Substitutions in a minibinder against SpiA

The target was SpiA, the sakacin P immunity protein of Lactobacillaceae: MKWYSGGSERSEQAIITIKALLTDLQDASKGPALQTVLTTYQAELESKKASVPLILSRLNLAIANALQEDGLTLSAAQSEQVKAITALSNIRYGY

The starting design was an 85-residue minibinder: MAAKLTLKNLSKRQKKNIRQFARNLRTITKNMIEDFENHPDEGKDEARFFVKSMKKELKPYKPLFGKEDLRSLQKEFRKLERLVQ

Structure prediction before any mutation:
Amino acid sequence: MKWYSGGSERSEQAIITIKALLTDLQDASKGPALQTVLTTYQAELESKKASVPLILSRLNLAIANALQEDGLTLSAAQSEQVKAITALSNIRYGY
Amino acid sequence: MAAKLTLKNLSKRQKKNIRQFARNLRTITKNMIEDFENHPDEGKDEARFFVKSMKKELKPYKPLFGKEDLRSLQKEFRKLERLVQ
């Protein structure tokens, strides 16, 4: 387990998962609010202007709100991707 | 930041999500304290950056948090802040 050097690794893992989920949503033409959140937070993670755990914590809040706004039911695979993102911040939301 | 939440716009579910956000920040802070105590030389810069980021970003969320959630978060946050000075 890498202490705090994993902030860079967490960011990279989050970006990989965000991109995969975003492509999946775009291919299905679903989840416009969630797509906006994912695009915005990918850019924020790449900018490195704030601590990665804080960015990820805000992202988890934004995902929860976007799922409500879109009325979106995630597939099993999409739910695992969201869970993987939220686990990087040591936070869980019910999905 | 994607959140455009105000007190006047909060639904019951949005309030629940914000409470979870405050609790999640507390958990992250507690984990950083534990990791710093176990490995103080390896994590100091990241913990300082988290402290700096939190100081910058927490202010707009404070009025949205419940008083007890905010107090609990601030208690852990001050502990971390002292450790990483």
């Amino acid at each position: 387990m890498k202490w705090y050097s994993g902030g860079s690794e967490r960011s990279e893992q989050a970006i990989i998962t965000i991109k995969a989920l975003l492509t999946d949503l775009q291919d299905a033409s679903k989840g416009p609010a969630l797509q906006t959140v994912l695009t915005t937070y990918q850019a924020e993670l790449e900018s490195k202007k704030a601590s990665v755990p804080l960015i990820l914590s805000r992202l988890n809040l934004a995902i929860a709100n976007a799922l409500q706004e879109d009325g979106l039911t995630l597939s099993a695979a999409q739910s695992e991707q969201v869970k993987a993102i939220t686990a990087l911040s040591n936070i869980r939301y019910g999905y | 930041m994607a959140a455009k939440l105000t007190l006047k716009n909060l639904s019951k579910r949005q309030k629940k999500n914000i409470r979870q956000f405050a609790r999640n920040l507390r958990t992250i802070t507690k984990n950083m304290i534990e990791d710093f105590e176990n490995h103080p030389d390896e994590g100091k810069d990241e913990a300082r950056f988290f402290v700096k980021s939190m100081k910058k970003e927490l202010k707009p969320y404070k009025p949205l948090f419940g008083k007890e959630d905010l107090r609990s978060l601030q208690k852990e946050f001050r502990k971390l802040e002292r450790l990483v000075q």

The site ran along a helical stretch of the target from P53 to Q68, taking in the loop at A50 and S51 and residues near both termini, including W3 and S89. The binder's first helix laid F21 against target S57, R58 and L61, while its second brought F49, F50, S53 and E57 to the loop and the adjoining helix. All structures and binding effects here were computed, and none was tested at the bench. Each step modified the current lead, initially the starting design, and was compared with it.

Step 1. In I28L/D35E, the binder's I28 had rested on target P53 and S89, and its D35 had only grazed target W3 and Y4. The pair was predicted to strengthen binding and became the current lead. L28 kept P53, while E35 packed against target W3, I91 and R92 and formed a salt bridge with R92. Binder N31 and M32 also gained target I91. Glutamate's extra methylene probably supplied useful reach, though L28 may have contributed.

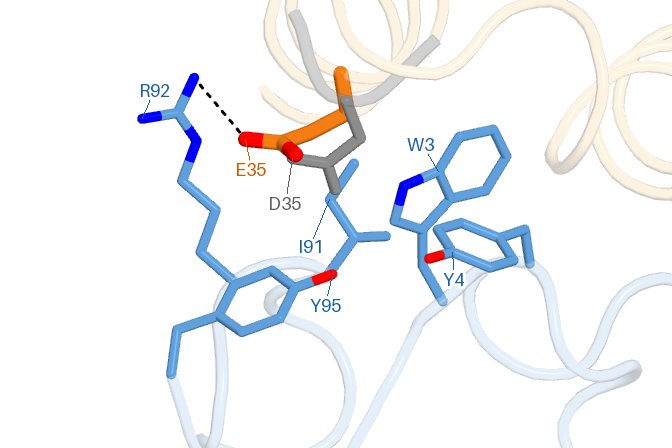
D35E beside target W3, Y4, I91, R92 and Y95, with the old side chain gray, the new one orange and target residues blue. Only one of the repeated predictions is pictured each time, with dashes for its possible hydrogen bonds; only those that persist from model to model count as bonds in the text.

Step 2. N17R/I18Y/S53D replaced an asparagine hydrogen-bonded to target N65 and Q68, an isoleucine that brushed target L61, and a serine that touched target A50 and hydrogen-bonded to the backbone of target S51. Binding was predicted to weaken sharply. The hydrogen bonds survived and Y18 packed on L61, but binder M32 and E35 lost target I91, and binder R13 lost Q68. Holding aspartate's charge against the loop may have been costly.

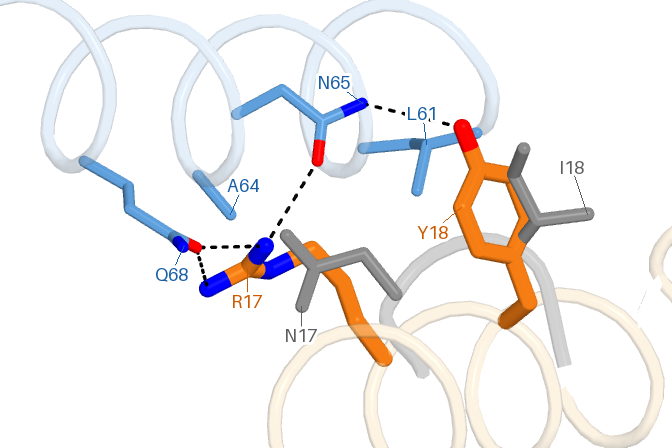
N17R and I18Y with target L61, A64, N65 and Q68.

Step 3. Before Q14E/M32Q/S53D, binder Q14 had skimmed target N65 and Q68, M32 had lain on target W3 and I91, and S53 had held the target loop. This variant was predicted to weaken binding greatly. Q32 traded nonpolar packing for hydrogen bonds to target Y4 and Y93, while D53 kept the backbone bond and added target S51 and L54 as packing partners. Either the lost methionine or the charge beside a leucine could have been responsible.

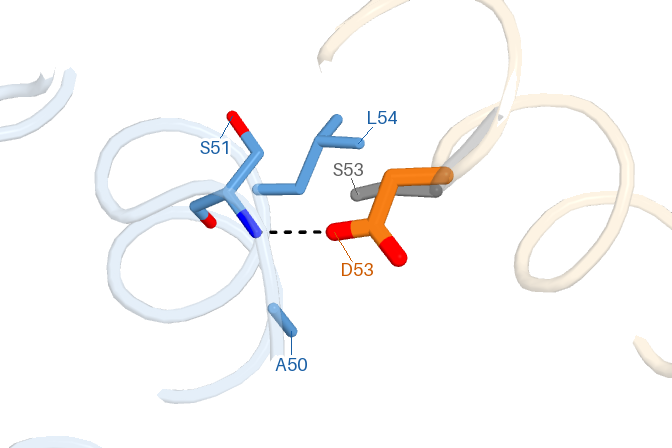
S53D with target A50, S51 and L54.

Step 4. R13A/F49L/M54K altered binder residues that had packed, respectively, on target Q68, on the target's K49–S51 loop, and on target L54. The substitutions were predicted to weaken binding severely, and the model could not place the variant reliably. With no new contacts to trust, one could only suspect that shrinking side chains and putting lysine against a leucine had removed too much support.

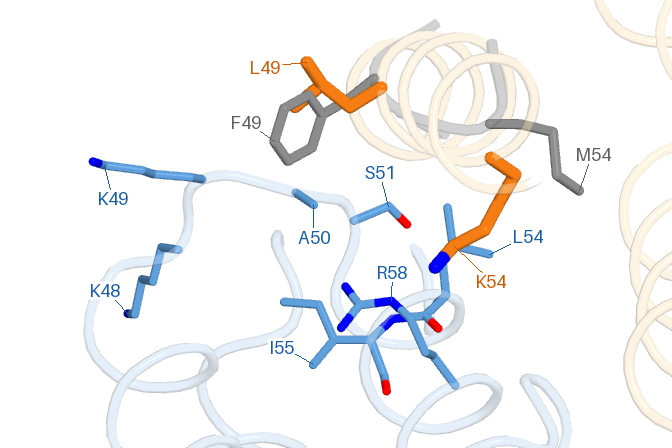
F49L and M54K, laid onto the earlier design's pose, with target K48–S51, L54, I55 and R58.

Step 5. N17R/N24Q lengthened both the binder asparagine that bonded to target N65 and Q68 and one with no consistent partner. The change was predicted to weaken binding. R17 kept those bonds and spread across target L61 and A64, and Q24 reached target S57, although binder Y61 lost L61. The mostly added contacts did not explain the result; immobilizing long, flexible side chains may have cost more than it returned.

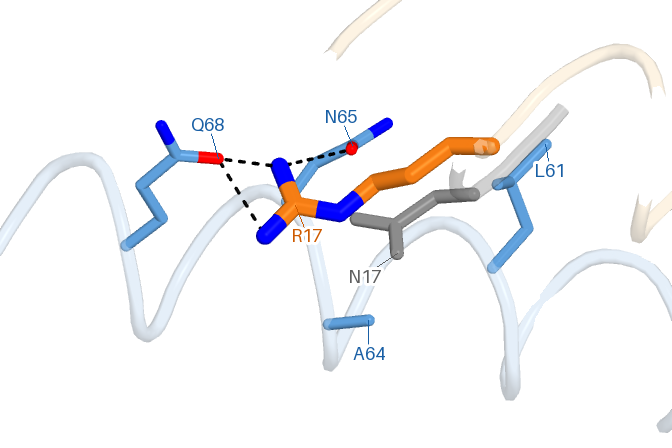
N17R with target L61, A64, N65 and Q68.

Step 6. For F21Y/M32H/E42Y, the outgoing F21 had covered target S57, R58 and L61, M32 had met target W3 and I91, and E42 had touched target Y4. Predicted binding weakened. Y21 kept the same partners, but H32 moved to target P53, Y42 took up W3, and binder E35 lost W3. As in step 3, a more polar residue at 32 left the W3/I91 patch, suggesting that methionine suited it better.

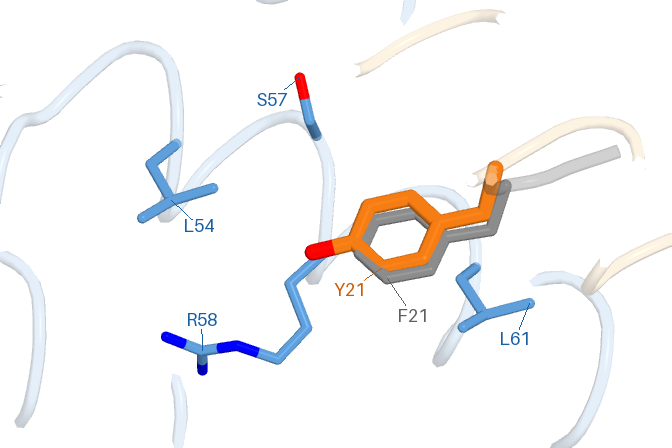
F21Y with target L54, S57, R58 and L61.

Step 7. N17S/F50V/E57F changed the binder's hydrogen-bond partner for target N65 and Q68, a ring on target S51 and L54, and a glutamate that paired with target R58 despite lying near the like charge of target E44. Together they were predicted to weaken binding drastically, leaving no dependable model of the complex. Any relief from repulsion was presumably outweighed by giving up the salt bridge, the ring and asparagine's reach.

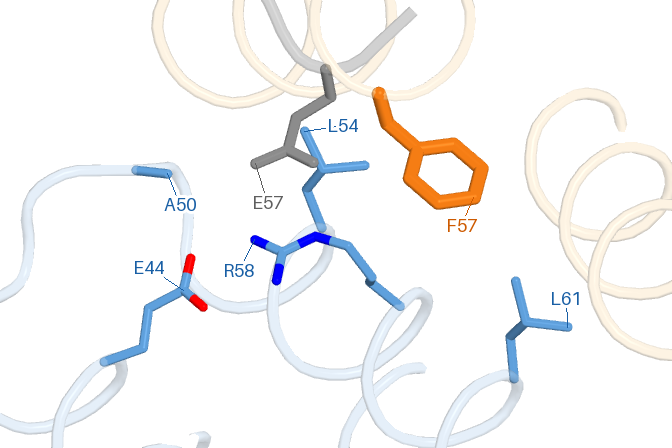
E57F, laid onto the earlier design's pose, with target E44, A50, L54, R58 and L61.

Step 8. Ahead of I18Y/N31D/D41R, binder I18 had only a glancing contact with target L61, N31 lay on target I91, and D41 had no regular partner. The combination was predicted to strengthen binding and became the current lead, retaining I28L/D35E. Y18 packed on L61, and D31 kept I91 while adding a salt bridge to target R92; R41 still made no lasting contact. Charge pairing and fuller packing were plausible causes, and Y18's presence here suggested that the other substitutions had driven the loss in step 2.

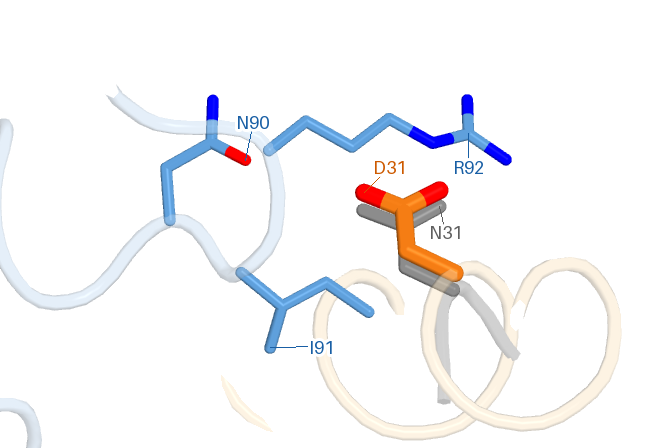
N31D with target N90, I91 and R92.

Step 9. E35V/S53L made two polar binder residues hydrophobic. E35 had packed on target W3, I91 and Y95, salt-bridged to R92 and hydrogen-bonded to Y95, while S53 had bonded to the backbone of target S51. The prediction was for much weaker binding. V35 met only target Y4, L53 packed on target A50, S51 and L54 without a hydrogen bond, and binder N17 lost its bonds too. Nonpolar contact apparently could not replace these directional interactions.

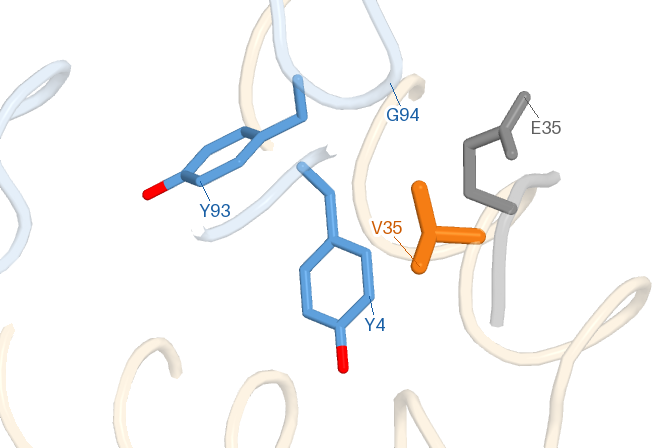
E35V with target Y4, Y93 and G94, the old binder laid onto the new pose.

Step 10. S53W/E57D involved the serine on the target's A50/S51 loop and the glutamate that lay on target L54 and paired with R58. These substitutions were predicted to weaken binding substantially. W53 abandoned the loop for L54 and R58, and D57 held no stable contact. Tryptophan was probably too bulky for the serine's place, and aspartate either too short to reach R58 or crowded out.

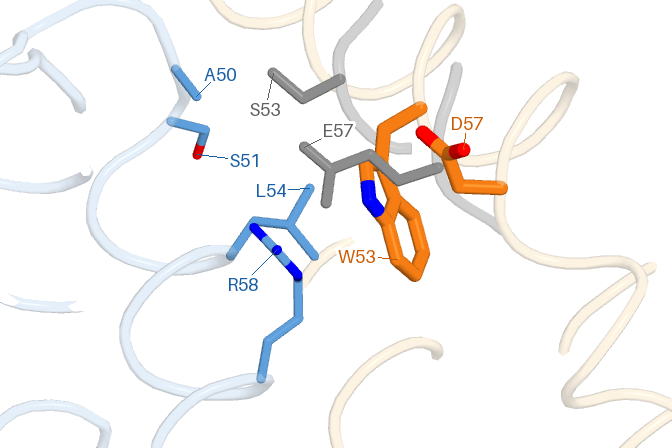
S53W and E57D with target A50, S51, L54 and R58.

Step 11. In the current lead, binder E34 formed a salt bridge with target R92 and F49 covered target A50 and S51; E34K/F49N replaced both. Binding was predicted to weaken. K34 found no settled partner, and N49 retained only S51. A positive charge would be unwelcome near arginine, and the small amide likely covered less of the loop than the ring had.

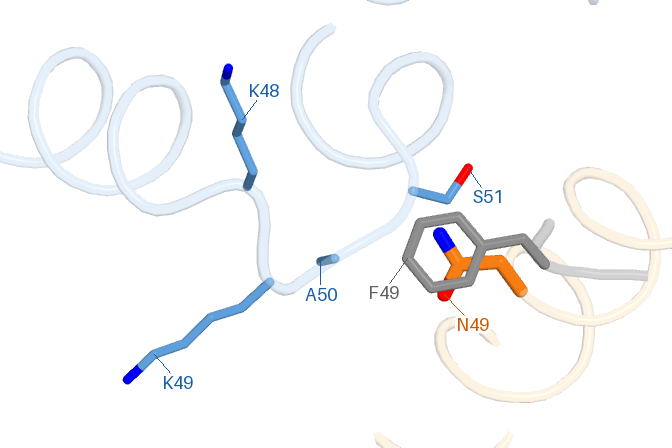
F49N with target K48, K49, A50 and S51.

Step 12. R13H/Y18F/E34W exchanged binder residues that had engaged target Q68, L61 and R92, respectively. The trio was predicted to weaken binding. Each newcomer kept the same neighbour, but W34 merely packed on R92 where glutamate had paired with its charge. That loss was the clearest candidate, consistent with step 11, although the shorter residue at 13 or the missing hydroxyl at 18 could also have mattered.

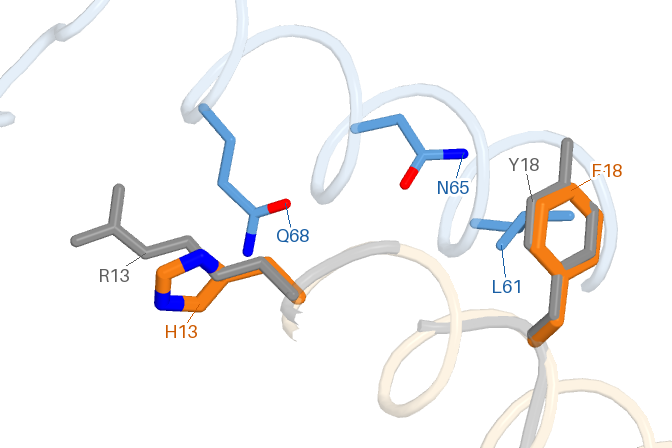
Y18F and R13H with target L61, N65 and Q68.

Step 13. R13L/F21M/M32N acted along the first helix, where R13 had touched target Q68, F21 had spanned target S57, R58 and L61, and M32 had sat on target W3 and I91. The model predicted a steep weakening of binding. L13 and N32 made no persistent contact, M21 lost S57, and binder N17 lost its hydrogen bonds. Reduced packing at several points may have loosened the whole helix.

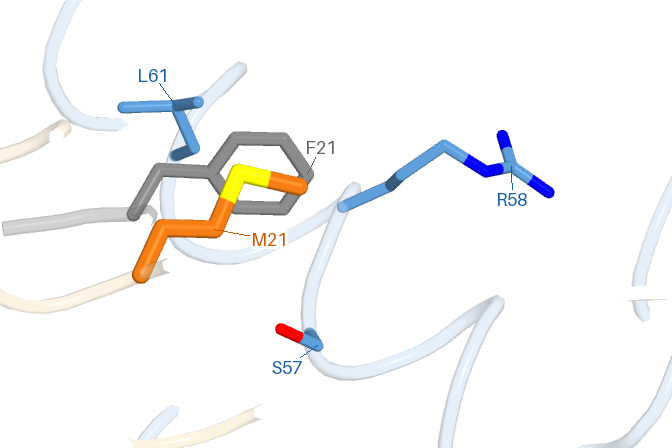
F21M with target S57, R58 and L61.

Step 14. Y18M/E46L replaced the tyrosine on target L61 and a glutamate lying against target W3, Y4 and G6. This pair was predicted to weaken binding. M18 still met L61 and L46 kept the aromatic residues, but the G6 contact disappeared, as did binder E34's salt bridge to target R92. Leucine may have suited the exposed N-terminal loop less well, though the contacts offered only a partial explanation.

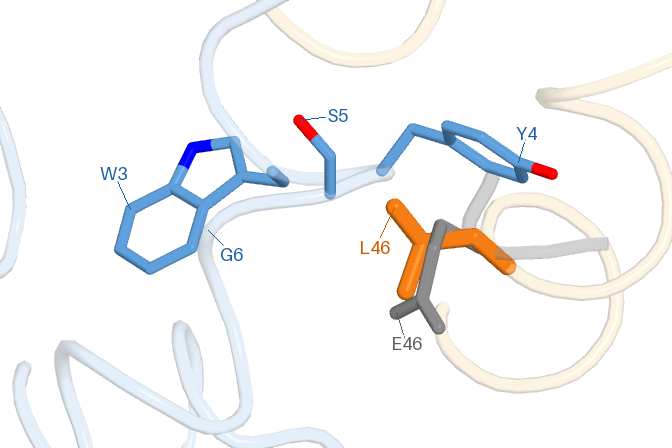
E46L with target W3, Y4, S5 and G6.

Step 15. F21I/E35D shortened the side chain over target S57, R58 and L61 and the one engaging target W3, I91, R92 and Y95. Predicted binding weakened markedly. I21 retained only L61, D35 just brushed target Y93, and binder R13 and N17 lost their hold around target Q68. Aspartate had also made little contact in the starting design, supporting the inference that position 35 needed length as well as charge.

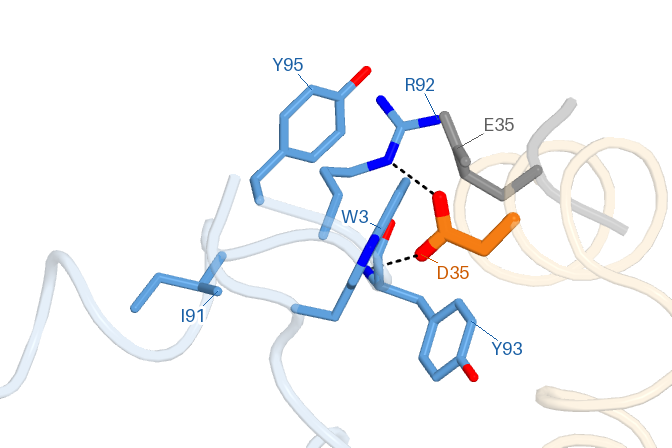
E35D with target W3, I91, R92, Y93 and Y95.

Step 16. With D31F/E46D, the outgoing aspartate had touched target I91 and paired with R92, and the glutamate had reached target W3, Y4 and G6. The variant was predicted to weaken binding. F31 packed on target I91, R92 and Y93 but could form no salt bridge, while D46 kept only Y4. The ring's broader contact apparently did not make up for the lost charge pairing and shorter reach.

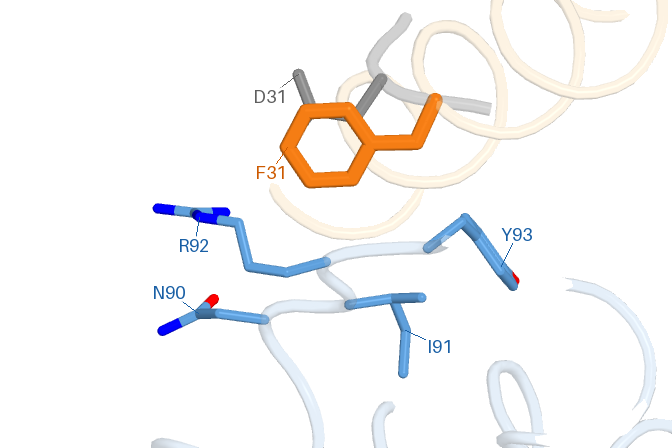
D31F with target N90, I91, R92 and Y93.

Step 17. D31F/E35F put rings in place of acids that had both paired with target R92 and packed on target I91, E35 also contacting W3 and Y95. Binding was predicted to weaken. F31 lay on I91 and R92, F35 shifted to target Y93, and binder N24 gained hydrogen bonds to target S57 and N90. These contacts seemed a poor exchange for the salt bridges.

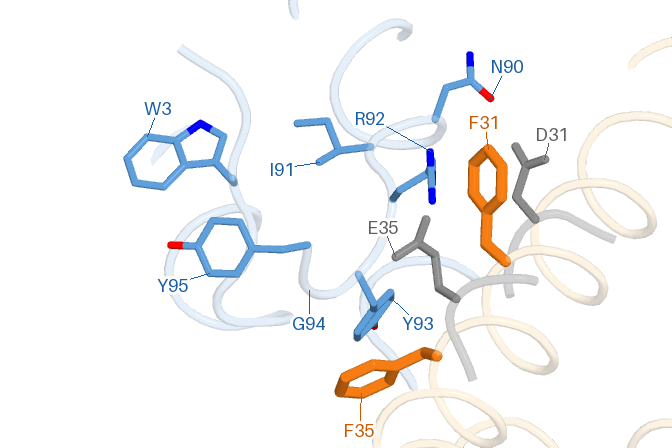
E35F and D31F with target W3 and N90–Y95.

The best design overall came from step 8 and carried I18Y/I28L/N31D/D35E/D41R. It had a confidently modelled interface and was predicted to bind more strongly than the starting design: MAAKLTLKNLSKRQKKNYRQFARNLRTLTKDMIEEFENHPREGKDEARFFVKSMKKELKPYKPLFGKEDLRSLQKEFRKLERLVQ

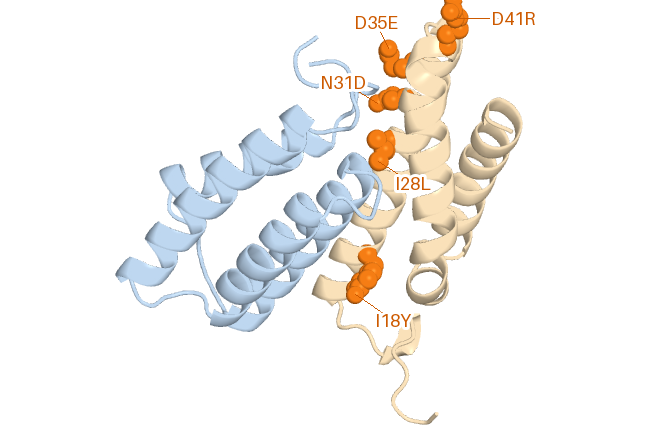
The whole final complex, with the target pale blue, the binder pale orange and side chains that differ from the start as orange spheres.

Because substitutions always came in groups, the preferences at individual positions remained inferences. On the first helix, the predictions favored acids at binder 31, 34 and 35 around target R92, with glutamate at 35 long enough to reach target W3 and Y95. They favored nonpolar packing from binder L28 and M32 on the target's P53, I91 and W3, and aromatic rings at binder 18 and 21 over target L61. Binder N17 supplied compact hydrogen bonding to target N65 and Q68, with R13 alongside.

On the second helix, the predictions favored glutamate at 46 against the target's N-terminal loop, phenylalanines at 49 and 50 over target A50, S51 and L54, and a nonpolar residue at 54. A small serine at binder 53 bonded to the target backbone, and glutamate at binder 57 reached target R58. The changes to avoid, by these predictions, were removing or shortening the acids that paired with the arginines, making 32 polar, putting charge or bulk at 53, and shrinking the rings at 21, 49 and 50.